A nanobody against a DUF7006 family protein from Enterococcus casseliflavus

One glutamate stood out on this target, projecting from a helix beside a hydrophobic patch of methionine, phenylalanine and leucine, with more acidic side chains nearby. The binder was a single-domain antibody (VHH). All structures and binding outcomes here came from a model's predictions, and none was measured experimentally.

Target: MIEIVNNDVFDNAEAYFEYFDKKCVELGKYERNYKVVEEIKKICGEMLEAINAITPDTFFNSVSKILGYDARLQILIEMANEFPMLSSEQVIELSRKEYKSYSKELCGYFLKDVVPHSLYFSVN

Starting nanobody: EVQLQASGGGLVQAGGSLRLSCAASRSDFIKFLMGWYRQAPGKQRELVASILRSGYTSYPDSVKGRFAISRDNAENTVYLQMNSLKPEDTAVYYCNTKLLGSQQFWGQGTQVTVSS

Numbering ran sequentially along each chain and followed no antibody scheme. That glutamate, target Glu98, began in contact with binder Phe32 in CDR1 and Leu52, Arg53 and Ser54 in CDR2, while CDR3 lay against target Gln74, Ile75 and Glu78. In each round a script mutated the nanobody, and the result was compared with the parent, the best design so far.

Round 1. I30L, F32Q and G101F were made together. Ile30 had rested on target Tyr102 and Glu105, Phe32 on Glu78, Met79 and Glu98, and the Gly101 backbone had hydrogen-bonded to Glu78. The variant was a far poorer predicted binder and was dropped. It could not be placed reliably; losing the aromatic cover over target Met79 was one possible cause.

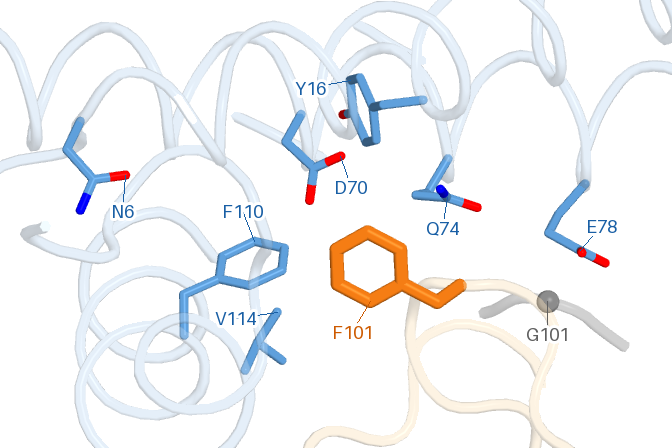
G101F near target Asn6, Gln74 and Glu78, with the old side chain gray, the new one orange and target residues blue. Dashes in these pictures mark polar contacts in a single prediction; the text counts only contacts that most of the models share.

Round 2. D28G, S54K and L100E altered all three loops. Asp28 had grazed target Tyr109, Ser54 had hydrogen-bonded to Glu98, and Leu100 had sat against Gln74, Ile75 and Tyr102. These mutations were predicted to weaken binding greatly, and no dependable pose emerged. Glutamate may have been ill suited to the leucine's partly nonpolar surroundings, and lysine too long for the serine's place.

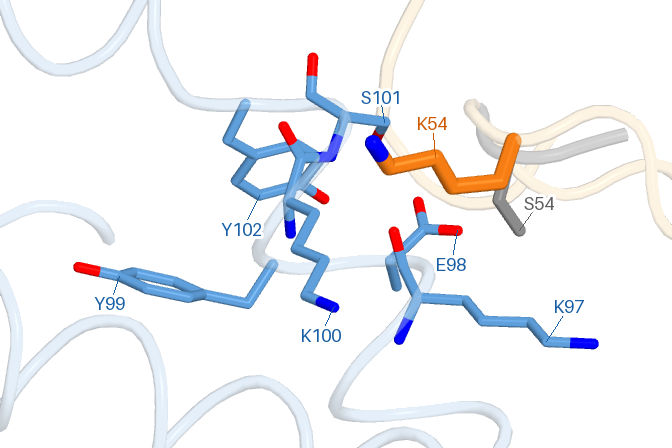
S54K, laid onto the parent's pose, beside target Lys97, Glu98 and Ser101.

Round 3. D28V, L52R, Y56F and L100W revisited Asp28 and Leu100 and changed two CDR2 residues. Leu52 had covered target Met79, Phe83 and Glu98, and Tyr56 had met Phe83 and Leu94. The modelled interface deteriorated severely, leaving the binder's position uncertain. Arginine would have brought charge onto the hydrophobic patch, and tryptophan may have crowded CDR3.

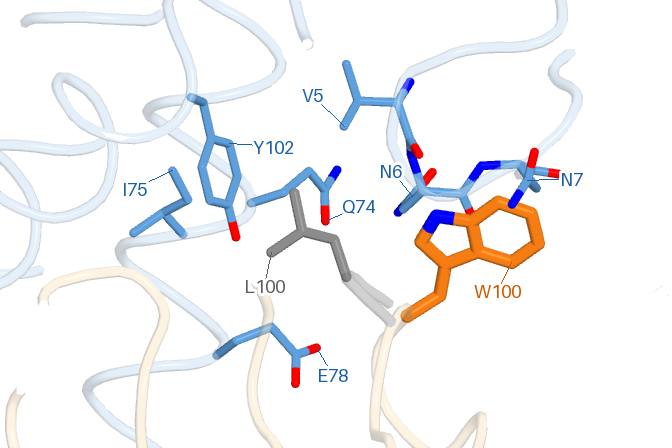
L100W, overlaid on the parent's pose, near target Gln74, Ile75 and Tyr102.

Round 4. F32Y, L33R, L100F and G101V enlarged four residues: Phe32 at target Met79, Leu33 at Glu82, Leu100 at Ile75 and Gly101 at Glu78. The set was predicted to destabilize the complex strongly. With no trustworthy pose, I could only suspect that the added bulk did not fit, even though arginine offered a charge complementary to target Glu82.

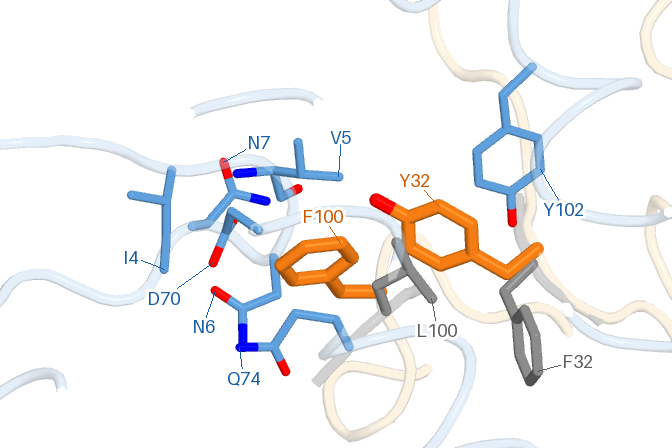
L100F and F32Y, superposed on the parent's pose, with target Asn6, Gln74 and Tyr102.

Round 5. R53N, G101T and S102K targeted polar contacts. Arg53 had formed a salt bridge with target Glu105, hydrogen-bonded to Glu98 and Ser101, and leaned on Tyr102; Gly101 and Ser102 had bonded to Glu78. Predicted binding was essentially unchanged, so the starting design remained the parent. Asn53 lost the salt bridge but added a hydrogen bond to target Ser101, and Thr101 made no lasting contact. Lys102 paired with target Glu78 while approaching the like charge of Lys23. Gains and losses probably cancelled.

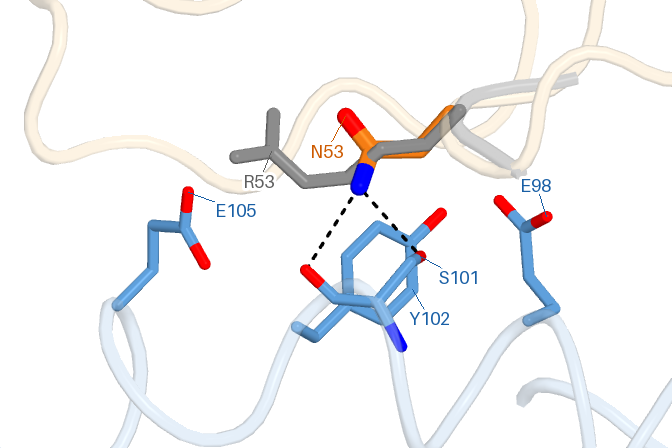
R53N beside target Glu98, Ser101, Tyr102 and Glu105.

Round 6. I30F, L99E and L100H came next. Ile30 and Leu100 had both touched target Tyr102, whereas Leu99 had no regular partner. Binding was predicted to weaken sharply, and the model found no convincing placement. Rigid rings may have fitted badly where two aliphatic side chains had been, though the new charge could also have mattered.

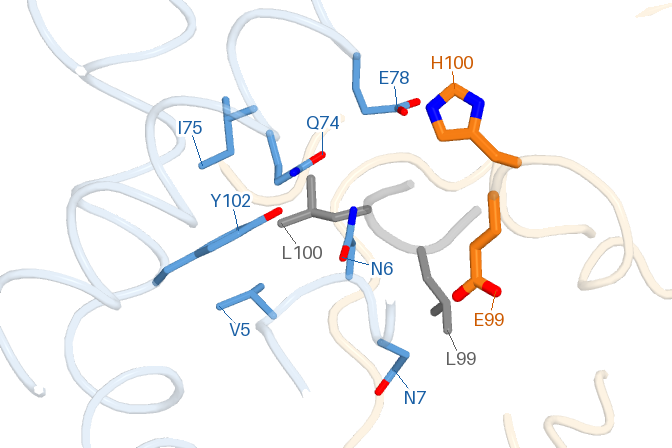
L100H and L99E, laid onto the parent's pose, near target Gln74, Ile75 and Tyr102.

Round 7. K31I, R53Q and S54A removed two positive charges and a hydroxyl. Lys31 had made no consistent contact, Arg53 had paired with target Glu105, and Ser54 had bonded to Glu98 through backbone and side chain. The modelled interface improved, and this design became the parent. Gln53 reached target Glu105 with a hydrogen bond and kept its bonds to Glu98 and Ser101. Ala54 retained the backbone bond, and Ile31 brushed target Tyr102. Binder Leu100 also gained a backbone hydrogen bond to target Asn6 and contact with Ala71. The loops may have seated better, but no single mutation could be credited.

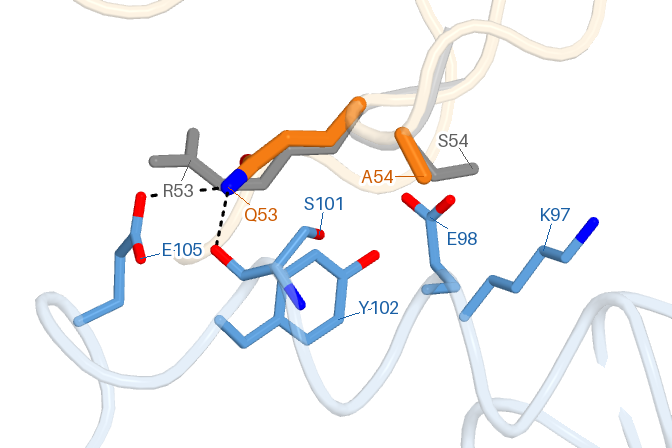
R53Q and S54A with target Glu98, Ser101, Tyr102 and Glu105.

Round 8. D28Y, I31L, L52D and A54G were applied to the new parent. Here Asp28 had formed a salt bridge with target Lys112, Ile31 had skimmed Tyr102, Leu52 had covered Met79 and Phe83, and Ala54 had met Glu98. The result was a much poorer predicted binder, without a settled pose. Aspartate on the hydrophobic patch, close to acidic target Glu98, seemed the likeliest liability.

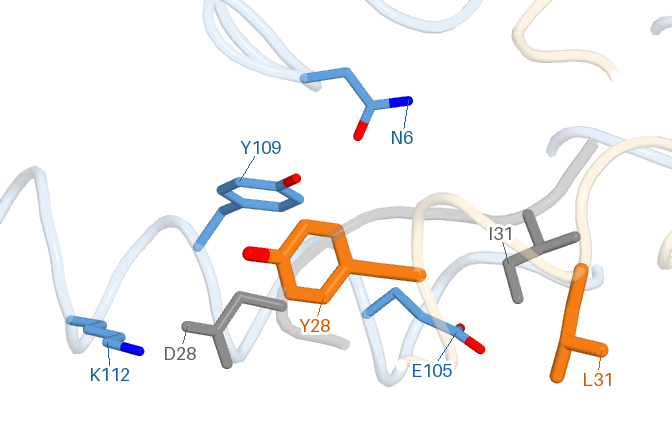
D28Y and I31L, overlaid on the parent's pose, near target Glu105, Tyr109 and Lys112.

Round 9. D28E, S58W and G101Q lengthened three side chains. Asp28 had paired with target Lys112, Ser58 had just reached Phe83, and Gly101 had lain lightly against Asn6, Gln74 and Glu78. The combination was predicted to destabilize the complex and was not kept. Trp58 found target Met85 and Gln101 found Asn7, but Glu28 lost the salt bridge. The backbone bonds from binder Leu100 to target Asn6 and from binder Ser102 to target Glu78 also disappeared, suggesting that CDR3 had been displaced.

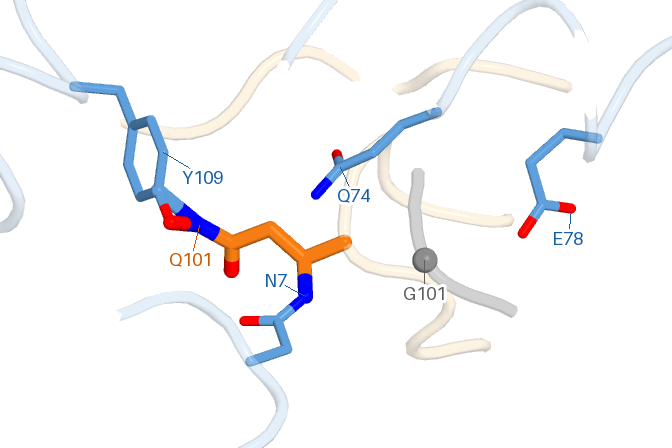
G101Q near target Asn7, Gln74 and Glu78.

Round 10. D28N, I31A, L52I and S102K changed the residues that had met target Lys112, Tyr102, the Met79 patch and Glu78, respectively. The modelled interface deteriorated, and the parent stayed. The binder shifted: Ile52 kept the leucine's partners, but Asn28 lost the salt bridge, and Ala31 and Lys102 had no steady contacts. Binder Gln53 also lost its bond to the target Ser101 backbone. Since Lys102 had reached target Glu78 in round 5, its effect appeared to depend on context.

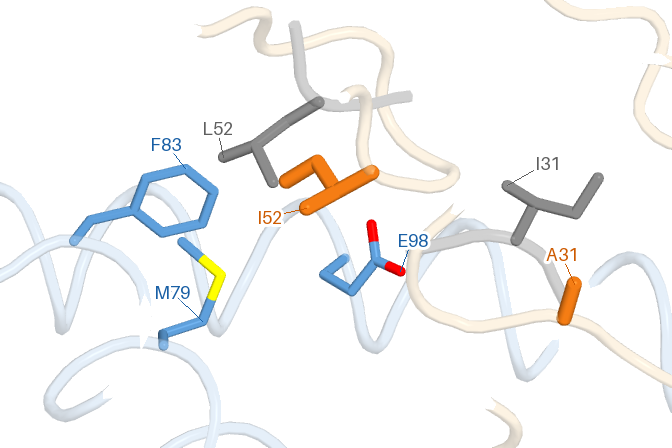
L52I and I31A, with target Met79, Phe83 and Glu98.

Round 11. F29R, A54T, S58K and S102G spanned the interface. Phe29 had lain against target Asn6 and Asn7, Ala54 had backbone-bonded to Glu98, Ser58 had grazed Phe83, and Ser102 had bonded twice over to Glu78, by backbone and side chain. The mutations were predicted to strengthen binding, and all were carried forward in a new parent. Arg29 hydrogen-bonded to the target Asn6 backbone. Thr54 restored a side-chain bond to target Glu98 and touched Lys97. Lys58 formed a salt bridge with target Glu82, bonded to its backbone and rested on Phe83, while Gly102 preserved the backbone bond to Glu78. Together, these added polar contacts plausibly outweighed the lost serine hydroxyl.

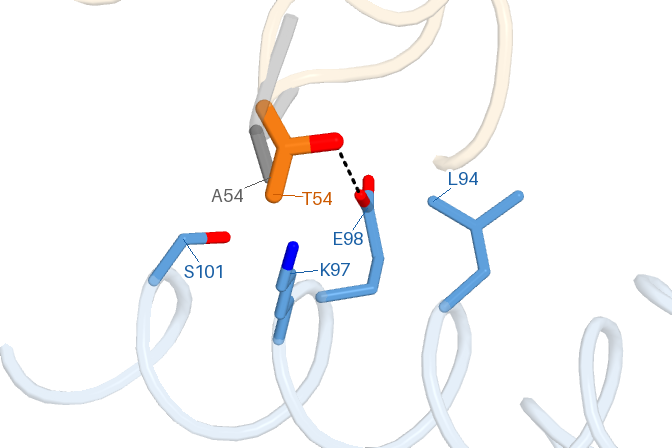
A54T among target Leu94, Lys97, Glu98 and Ser101.

Round 12. The mutations were F32L, L52K, K58R and L100V. Phe32 had covered target Glu78 and Met79, Leu52 the patch now extending to Leu94, Lys58 had paired with Glu82, and Leu100 had met Asn6, Gln74 and Ile75. A large loss of binding was predicted, with no reliable docking geometry. Shrinking two hydrophobic residues while charging a third probably undermined the central packing.

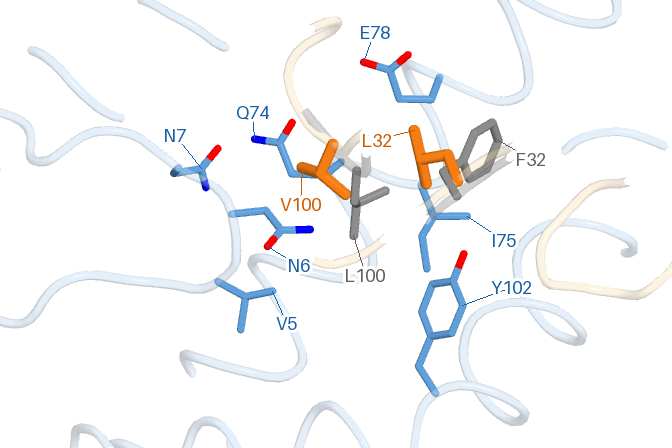
L100V and F32L, superposed on the parent's pose, near target Asn6, Ile75 and Glu78.

Round 13. D28K, I30T, F32W and Y56D followed. Asp28 had bonded to target Tyr109 and Lys112, Ile30 had contacted Val5, Asn6, Tyr102 and Glu105, Phe32 had covered Met79, and Tyr56 had met Phe83 and Leu94. The complex was predicted to be heavily destabilized, and its arrangement was unresolved. Lysine facing target Lys112 and aspartate facing the hydrophobic patch were both plausible causes.

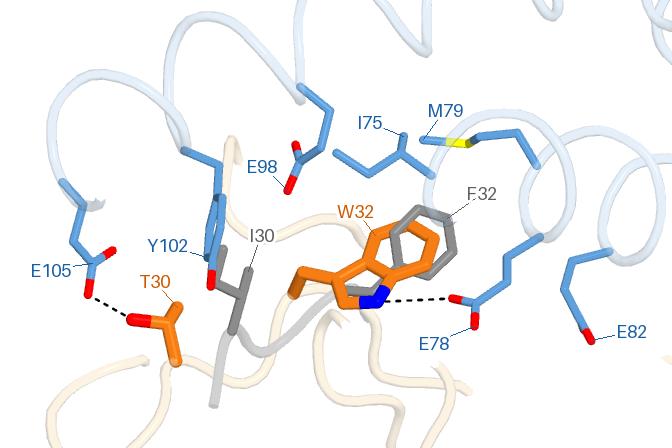
F32W and I30T with target Glu78, Met79, Tyr102 and Glu105.

Round 14. I30L, F32H and Y56F roughly preserved size. Ile30 had touched target Val5, Tyr102 and Glu105 and backbone-bonded to Asn6; Phe32 had lain on Glu78 and Met79, and Tyr56 on Phe83 and Leu94. This was a far poorer predicted binder, although it retained a pose. Leu30 gained target Leu106 but lost Val5 and Asn6. His32 left target Met79, touching Glu98 and backbone-bonding to Tyr102, and Phe56 added Leu86. Losing the Asn6 and Met79 contacts may have hurt, but the contacts did not fully explain so large a drop.

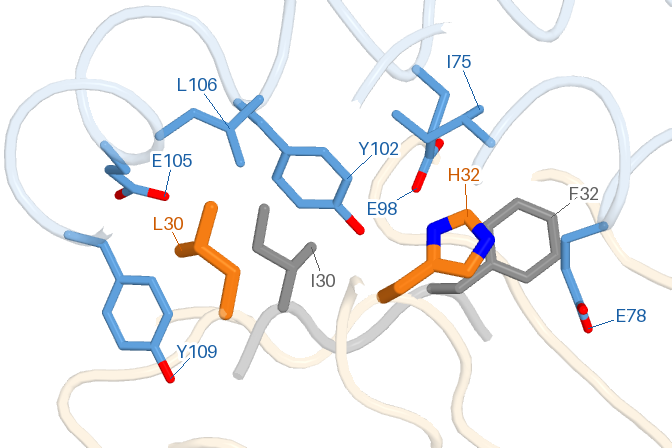
I30L and F32H near target Glu78, Glu98, Tyr102 and Leu106.

Round 15. R29Y, I30T, Q53I and Y56I were tried together. Arg29 and Ile30 had held target Asn6, Gln53 had bonded to Glu98, Ser101 and Glu105, and Tyr56 had covered Phe83 and Leu94. They were predicted to weaken binding and were discarded. Tyr29 moved to target Tyr109, Thr30 kept only Glu105, and Ile56 retained both partners. Of the glutamine's hydrogen bonds, Ile53 kept only the backbone one to target Glu98. Lost polar anchoring probably contributed, along with binder Phe32 leaving target Met79.

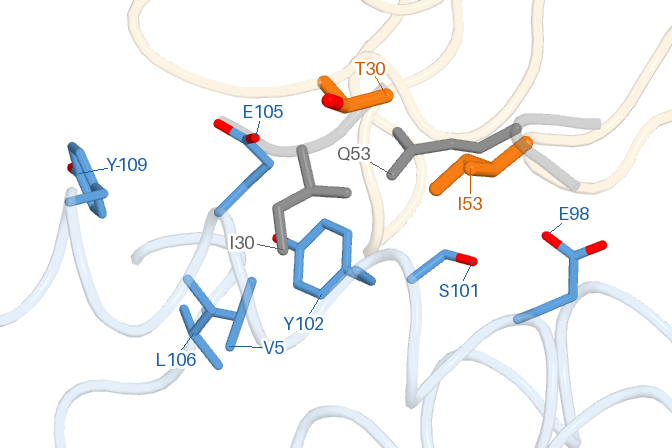
Q53I and I30T with target Glu98, Ser101, Tyr102 and Glu105.

Round 16. F32R, T54S and L100W replaced the residues at target Met79, Glu98 and Ile75, respectively. The modelled interface deteriorated drastically, and no credible pose remained. Serine had bonded to target Glu98 in the starting design, so the charge at binder position 32 or the bulk at 100 seemed more likely responsible.

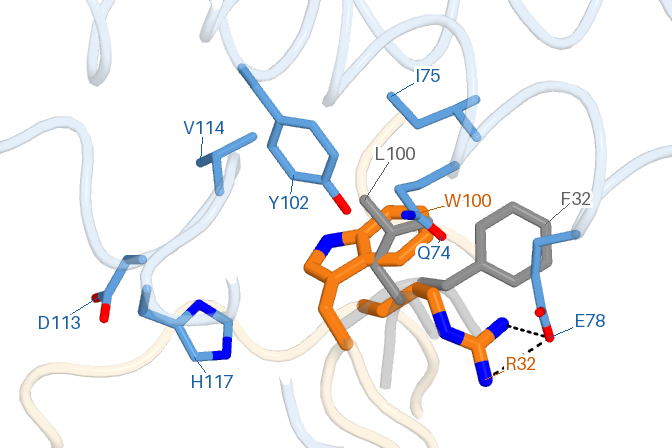
L100W and F32R, laid onto the parent's pose, near target Gln74, Ile75 and Glu78.

The round 11 design was the best overall, a far better predicted binder than the start, with a confidently modelled interface. It carried F29R, K31I, R53Q, S54T, S58K and S102G.

Final nanobody: EVQLQASGGGLVQAGGSLRLSCAASRSDRIIFLMGWYRQAPGKQRELVASILQTGYTKYPDSVKGRFAISRDNAENTVYLQMNSLKPEDTAVYYCNTKLLGGQQFWGQGTQVTVSS

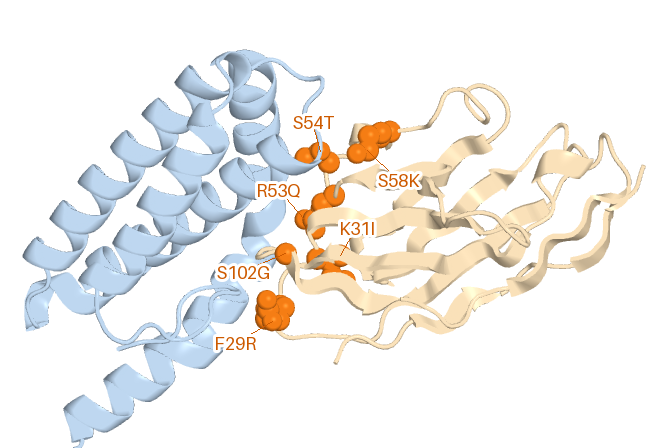
The final complex, with the target pale blue, the binder pale orange and side chains that differ from the start as orange spheres.

The predictions favored a closely fitted hydrophobic center: binder Phe32 on target Met79, Leu52 and Tyr56 on the patch around Phe83 and Leu94, Leu100 at Ile75, and Ile30 at Val5 and Tyr102. Every variant that altered binder Phe32 or Leu100 fared far worse, though always alongside other mutations.

Around that center they favored polar partners. Binder positions 53 and 54 offered backbone bonds to target Glu98, with glutamine at 53 reaching Ser101 and Glu105, and a small residue at 54, threonine in the best design. Binder Lys58 and Lys98 complemented target Glu82, Asp28 complemented Lys112, Arg29 bonded to Asn6, and Gly102 met Glu78 through its backbone alone. The predictions argued against charge at binder positions 32, 52, 56 or 100, rings in place of Leu100, and giving up the aspartate at 28 or the hydrogen bonds to target Asn6.